Tuning a nanobody against a plasmid stabilization protein

The starting design was a 115-residue nanobody that sat against a strand and the neighboring helices of its target, a plasmid stabilization protein from the Patescibacteria group. All structures and binding outcomes here were predicted by computer, and none was measured in an experiment.

Target sequence, possibly one domain of the protein: MKIVFSQEAERVFLKLAAPIQKKVKKQFLLLDQDFFYPSLYTKKMSGIPNEWEIRIDRHYRASFRKEGDEITIDSLGPHDTGLGKK

Starting nanobody: EVQLVESGGGLVQTGDSLRLSCAASGSISDFYYMAWFRQAPGKQRELVARVYKEGFEFYADFAKVRFTISRDTAKQTVYLQMSSLRPEDTAVYYCAVFIDGRDYWGQGTQVTVSS

The two are predicted to dock like this:
């Protein structure tokens, strides 16, 4: 399976501190291996077809699309209280 | 010292495919990413695609559908598979690698797509 950054996600990724970059990569490699692995907390996003979210760590989340054999990382960002944009 | 050598360019027709190769001499085991850039005459050099050490990829919008970056880790080689080539893809294609906050560049390989 192929894992690709969108333009926005890569822009954010390159500015993240190295430990967080490592966690992003680790979580998406784990997702590729087991889509519903418990520590990912994989959930489908409401209102956006084929869009999913996983947890990177306590602070950061990622959204992505899965289309056939390709995962596209669409956004990376801190998790807020669920009041913000998802 | 790292040296990069591109190959696989040439003159092709609209709709053809080409595969570019970039071989690294010297150790690149600690690279952050390898990339392809291109520069058409009179234009600024632009990113085509990146591949990270862990296999993550990025594509410029014009390349997303028609181009694929890949790597042979055993050979320290990065590839760019180009399909459905168009005259606007005519450019010198450069390979680059990022190591320790520094980038290294090849001399480039010419791709010319005739209509």
């Amino acid at each position: 399976m192929k894992i690709v950054f969108s333009q926005e996600a890569e822009r954010v990724f390159l500015k993240l501190a190295a430990p967080i970059q490592k966690k992003v990569k680790k979580q998406f490699l784990l997702l590729d291996q087991d889509f519903f692995y418990p520590s990912l907390y994989t959930k489908k996003m409401s209102g956006i077809p084929n869009e999913w979210e996983i947890r990177i760590d306590r602070h950061y989340r990622a959204s992505f699309r899965k289309e056939g054999d390709e995962i596209t990382i669409d956004s990376l960002g801190p998790h807020d209280t669920g009041l913000g944009k998802k | 010292e790292v040296q990069l050598v591109e190959s696989g360019g040439g003159l092709v027709q609209t709709g053809d495919s080409l595969r570019l190769s970039c071989a690294a001499s010297g150790s690149i085991s600690d690279f952050y990413y390898m990339a392809w850039f291109r520069q058409a005459p009179g234009k600024q050099r632009e990113l085509v695609a990146r591949v990270y050490k862990e296999g993550f990829e990025f594509y410029a919008d014009f390349a997303k559908v028609r181009f694929t970056i890949s790597r042979d880790t055993a050979k320290q080689t990065v590839y760019l598979q180009m399909s459905s080539l168009r005259p606007e893809d005519t450019a010198v294609y450069y390979c680059a690698v990022f190591i320790d906050g520094r980038d290294y560049w090849g001399q480039g390989t010419q791709v010319t797509v005739s209509s």

Residues are numbered sequentially along each chain, not by an antibody scheme. Most contacts came from the nanobody's CDR2. Its Glu57 formed backbone hydrogen bonds with target Ile3 and Phe5, with Phe56, Phe58 and Tyr59 packed alongside. Nanobody Arg50 and Tyr52 engaged target Glu10, while Glu54 paired with target Lys25. Each trial made one substitution in the template, meaning the best design so far, and was compared with it.

The first trial changed phenylalanine 56 to tyrosine in CDR2. The phenylalanine lay among target Ile3, Phe5, Lys25, Phe28, Leu29 and Ile73. Computed binding went down sharply, and the substitution was dropped. The variant had no reliable placement on the target. The added hydroxyl probably found neither room nor a hydrogen-bond partner in this largely nonpolar pocket.

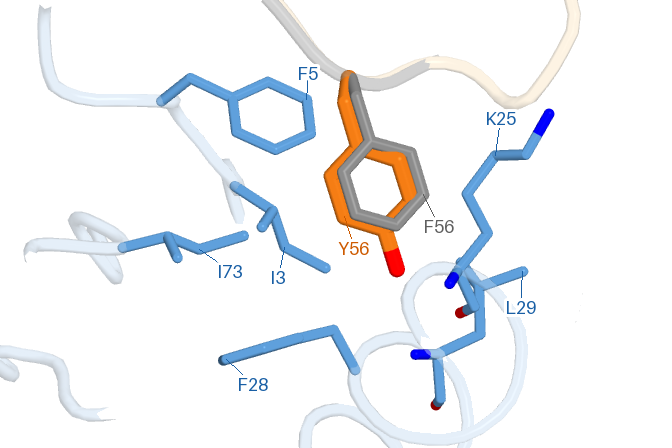
Phenylalanine 56 to tyrosine, overlaid on the template's pose, with the old side chain gray, the new one orange, and target Ile3, Phe5, Lys25, Phe28, Leu29 and Ile73 blue. Here and below, any dashes link polar atoms that lie close in one sampled model; the text goes by what most predictions agree on, which may be fewer bonds.

Trial 2 changed phenylalanine 98 to aspartate, at a CDR3 position with no consistent target contact. The predicted effect was positive, and this variant became the template. Asp98 also stayed clear of the target, and nanobody Phe56 lost touch with target Ile73. The contacts did not explain the gain.

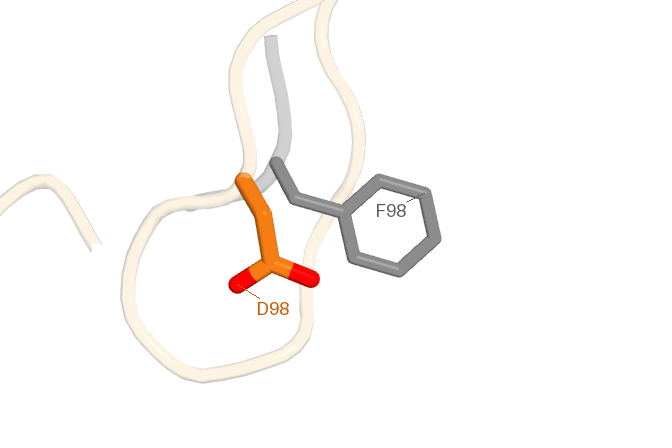
Phenylalanine 98 to aspartate, with no target residue near enough to draw.

Trial 3 changed tyrosine 32 to phenylalanine in CDR1, where the tyrosine had hydrogen-bonded to target Gln21. Computed binding went up, so the template now carried both Asp98 and Phe32. The new ring packed against target Phe13 and Leu14. Losing the hydroxyl likely let it settle on this hydrophobic patch, which seemed to be worth more than the hydrogen bond.

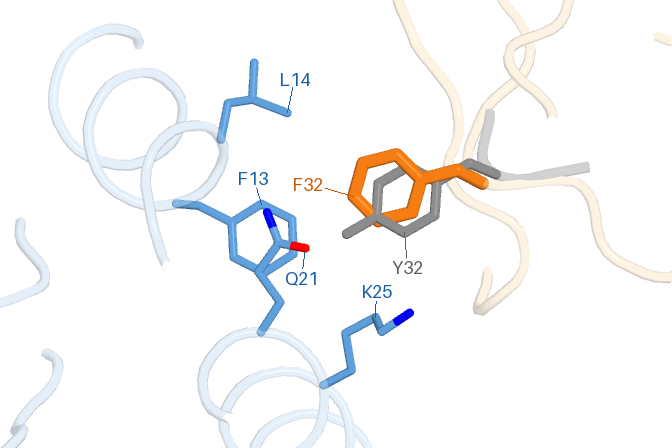
Tyrosine 32 to phenylalanine, with target Phe13, Leu14, Gln21 and Lys25.

Trial 4 changed aspartate 30 to asparagine, a CDR1 residue without a lasting hold on the target. Computed binding stayed about level, and the template was retained. Asparagine made no regular contact either, so the charge here apparently mattered little.

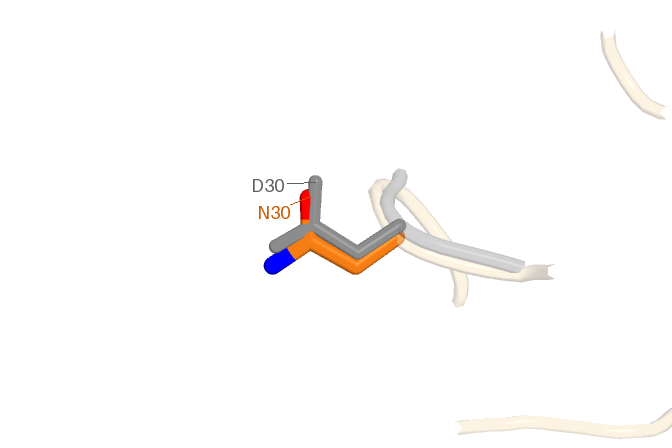
Aspartate 30 to asparagine, with no target residue in drawing range.

Trial 5 changed aspartate 100 to asparagine in CDR3, again away from the interface. The predicted effect was neutral, and Asp100 stayed. The amide likewise had no steady partner on the target.

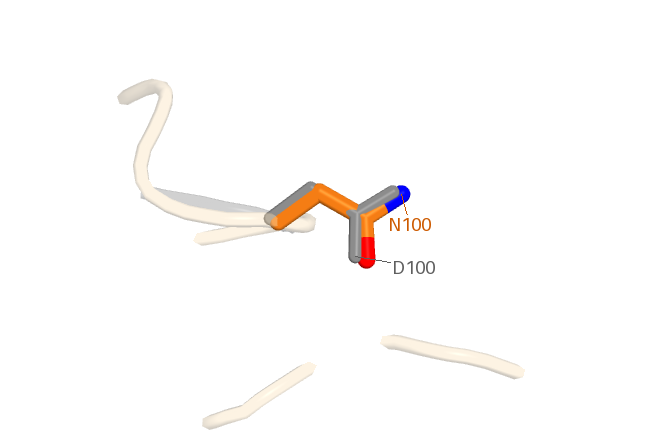
Aspartate 100 to asparagine, with no target residue close enough to show.

Trial 6 changed isoleucine 99 to valine, shortening another CDR3 residue that did not consistently reach the target. Computed binding was essentially unchanged, as was the template. Valine gained no contact, and there had probably been no interface packing to lose.

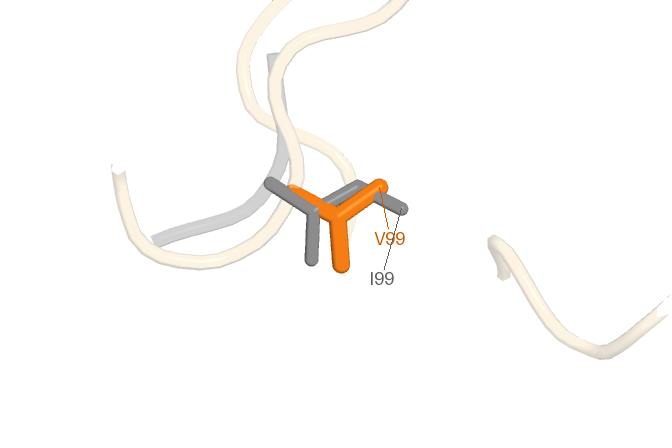
Isoleucine 99 to valine, with no target residue nearby to draw.

Trial 7 changed glycine 55 to tyrosine in CDR2. The glycine only grazed target Ile3. The predicted effect was strongly negative, and glycine was kept. Tyrosine grazed Ile3 too, so the contacts offered no explanation. Glycine can adopt backbone angles that strain other residues, and the loop may have needed that freedom.

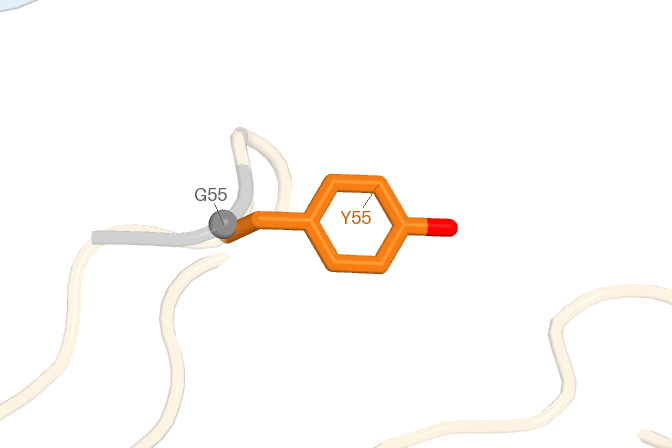
Glycine 55 to tyrosine, with no target residue near enough to appear.

Trial 8 changed phenylalanine 56 to lysine. In this template the ring touched target Ile3, Phe5, Lys25, Phe28 and Leu29. Computed binding went far down, and the template stood. No dependable complex emerged. Lysine would bring a positive charge into a greasy pocket beside target Lys25, and together with the tyrosine result this suggested a site intolerant of polar groups.

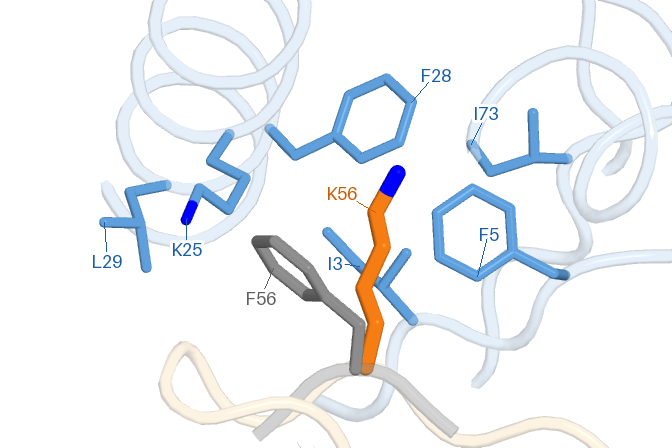
Phenylalanine 56 to lysine, overlaid on the template's pose, with target Ile3, Phe5, Lys25, Phe28, Leu29 and Ile73.

Trial 9 changed glutamate 57 to aspartate in CDR2. Besides its backbone bonds to target Ile3 and Phe5, the glutamate packed against target Lys2 and formed a salt bridge with it. The predicted effect was negative, so Glu57 remained. Aspartate preserved these interactions and also touched target Val4, leaving no lost contact to blame. Its lower preference for strand conformations may have counted against it.

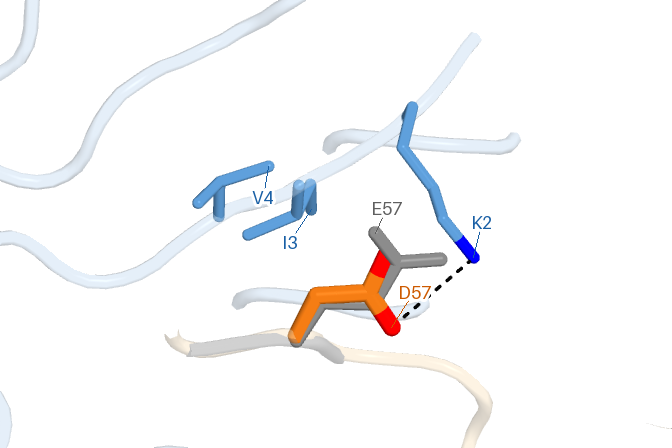
Glutamate 57 to aspartate, with target Lys2, Ile3 and Val4.

Trial 10 changed glutamate 54 to methionine in CDR2. The glutamate rested on target Lys25 and Leu29 and made a salt bridge with the lysine. Computed binding went down steeply, and the variant was set aside. Methionine lay against target Gln21, Lys22 and Lys25. Nanobody Phe56 traded target Leu29 for Phe13 and Val24, and Arg50 stopped packing on target Glu10. The new packing apparently could not make up for the missing charge pair and the disturbed neighbors.

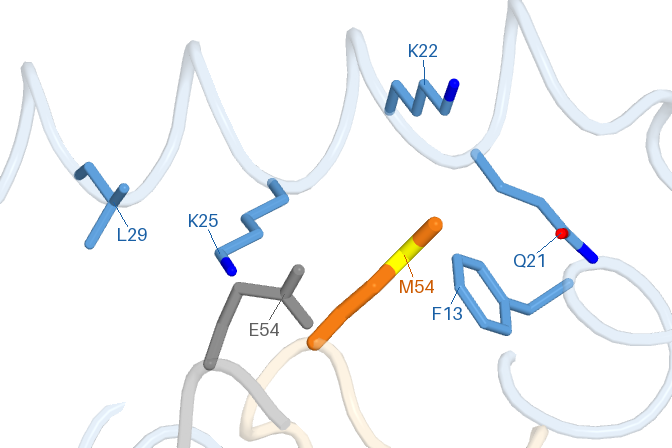
Glutamate 54 to methionine, with target Phe13, Gln21, Lys22, Lys25 and Leu29.

Trial 11 changed glutamate 54 to aspartate, shortening the side chain that met target Lys25 and Leu29. The predicted effect was heavily negative, and glutamate stayed. The variant could not be positioned with confidence. Since methionine offered length without charge and aspartate charge without length, this position probably needed both.

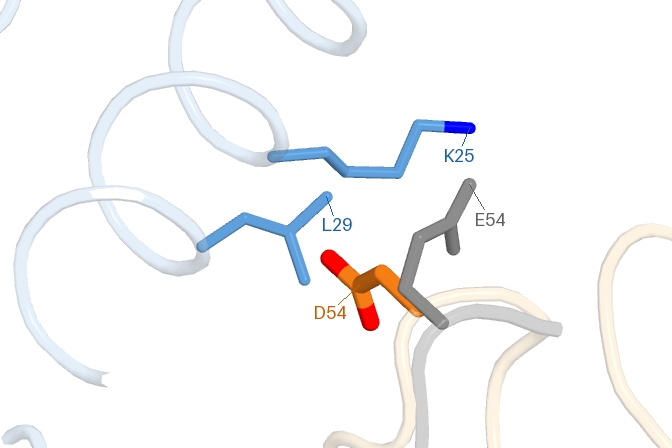
Glutamate 54 to aspartate, overlaid on the template's pose, with target Lys25 and Leu29.

Trial 12 changed phenylalanine 58 to tyrosine in CDR2, where the ring covered target Phe5, Ser6, Gln7 and Glu10. Computed binding went down, and the substitution was not adopted. Tyrosine covered the same residues, but neighboring Tyr59 lost its packing on target Val4. Accommodating the hydroxyl may have nudged this stretch of the nanobody.

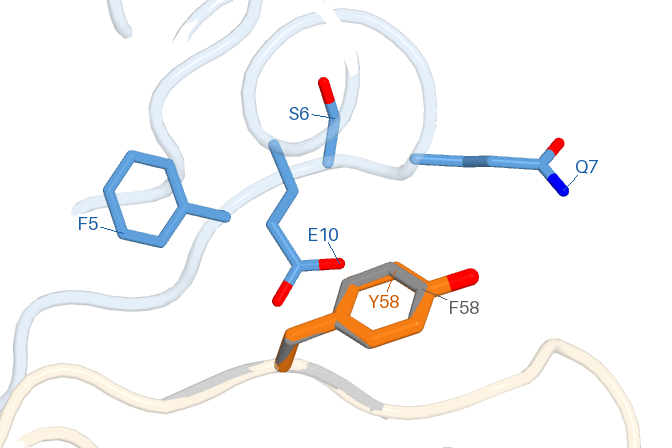
Phenylalanine 58 to tyrosine, with target Phe5, Ser6, Gln7 and Glu10.

Trial 13 changed glutamate 57 to glutamine, removing the charge that paired with target Lys2. The predicted effect was about neutral, and the template kept its glutamate. Glutamine lost the salt bridge but retained the Lys2 packing and the backbone bonds. Given the aspartate result, side-chain length and backbone fit seemed to matter more here than charge.

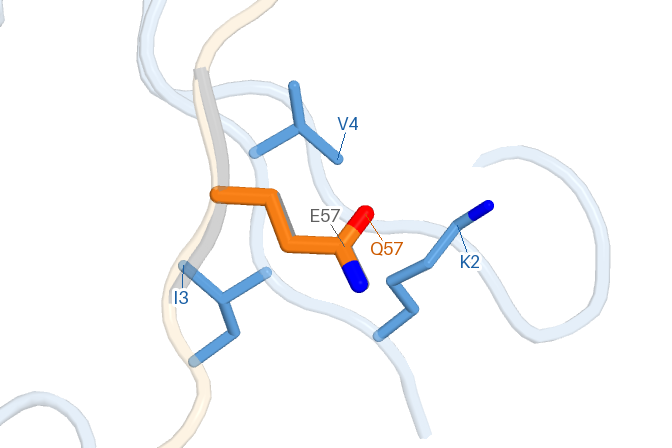
Glutamate 57 to glutamine, with target Lys2, Ile3 and Val4.

Trial 14 changed phenylalanine 58 to threonine, replacing the ring that spanned target Phe5 through Gln7 and Glu10. Computed binding went down by a wide margin, and Phe58 stayed. Threonine had no stable contact, and the nanobody shifted on the target. Its Phe32 came off target Phe13 and Leu14, and its Glu57 no longer packed on Lys2. The broad ring had likely helped hold the whole interface in register.

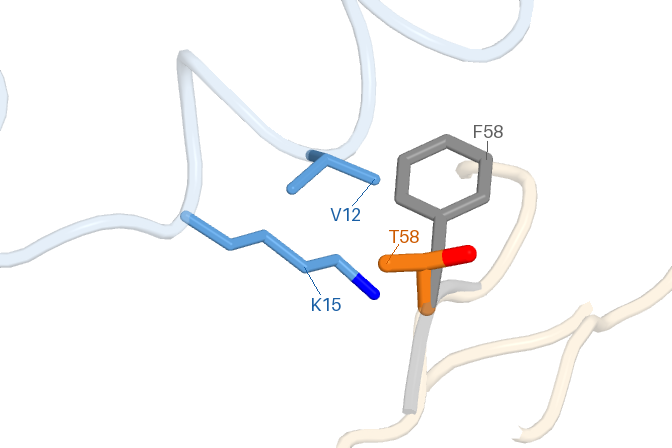
Phenylalanine 58 to threonine, with the template overlaid on the variant's pose and target Val12 and Lys15 drawn.

Trial 15 changed tyrosine 52 to lysine in CDR2. The tyrosine packed against target Phe5, Glu10, Phe13 and Leu14 and hydrogen-bonded to Glu10. The predicted effect was severely negative, leaving the template as it was. No convincing bound arrangement was found. Lysine could in principle pair with Glu10, but presumably could not replace the ring against the hydrophobic residues.

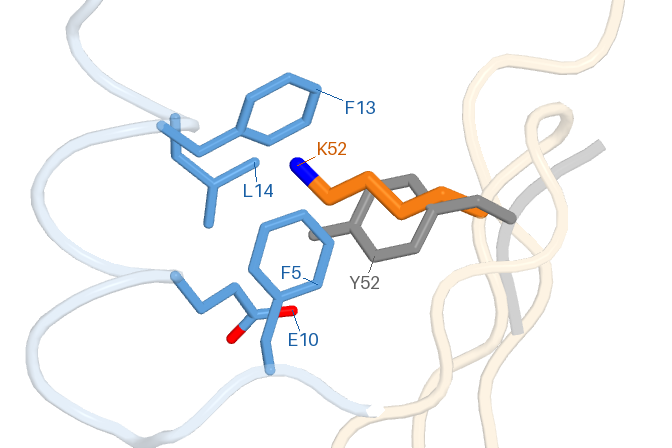
Tyrosine 52 to lysine, overlaid on the template's pose, with target Phe5, Glu10, Phe13 and Leu14.

Trial 16 changed glutamate 57 to proline, at the residue that met target Lys2 and bonded to the backbone of Ile3 and Phe5. Computed binding went down drastically, and the variant was discarded. Its position on the target was uncertain. Proline lacks the backbone amide hydrogen and restricts the chain, so it probably broke the strand pairing that aspartate and glutamine had preserved.

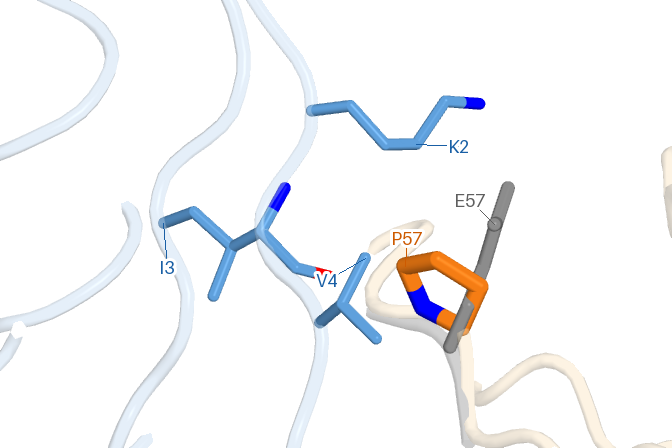
Glutamate 57 to proline, overlaid on the template's pose, with target Lys2, Ile3 and Val4.

The best design overall was the template from trial 3, combining phenylalanine 98 to aspartate with tyrosine 32 to phenylalanine. Its predicted binding was far better than that of the starting design, and its interface was modelled with confidence.

Final nanobody: EVQLVESGGGLVQTGDSLRLSCAASGSISDFFYMAWFRQAPGKQRELVARVYKEGFEFYADFAKVRFTISRDTAKQTVYLQMSSLRPEDTAVYYCAVDIDGRDYWGQGTQVTVSS

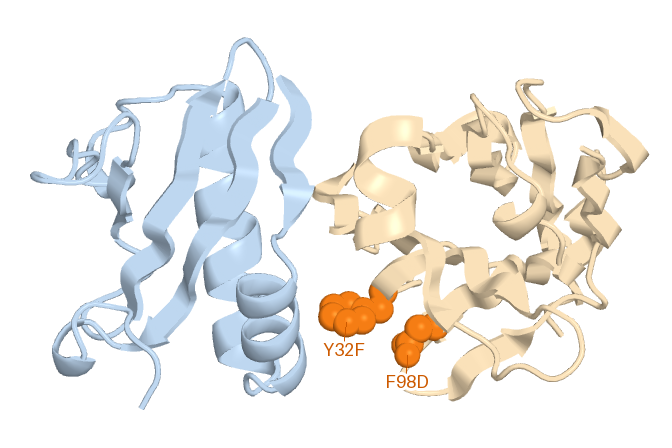
The final complex, with the target pale blue, the nanobody pale orange, and the substituted side chains as orange spheres.

Against this target, the predictions favored an intact CDR2 supported by a hydrophobic contact from CDR1. They preferred phenylalanine at nanobody position 32 for target Phe13 and Leu14, at 56 for the nonpolar pocket, and at 58 for the surface from Phe5 to Glu10. Position 52 favored tyrosine, offering both a ring and a hydrogen bond to target Glu10, and position 54 favored glutamate's reach and charge toward target Lys25. Position 57 accepted glutamate or glutamine, both able to pair with the target's strand. Nanobody Arg50 and Tyr59 also contacted the target but were never varied. Away from the interface, Asp98 was favored for unclear reasons, while conservative substitutions at 30, 99 and 100 made little difference. The predictions argued against hydroxyls on the rings at 32, 56 and 58, lysine at 52 or 56, shorter side chains at 54, 57 or 58, methionine at 54, a bulky replacement for Gly55, and proline at 57.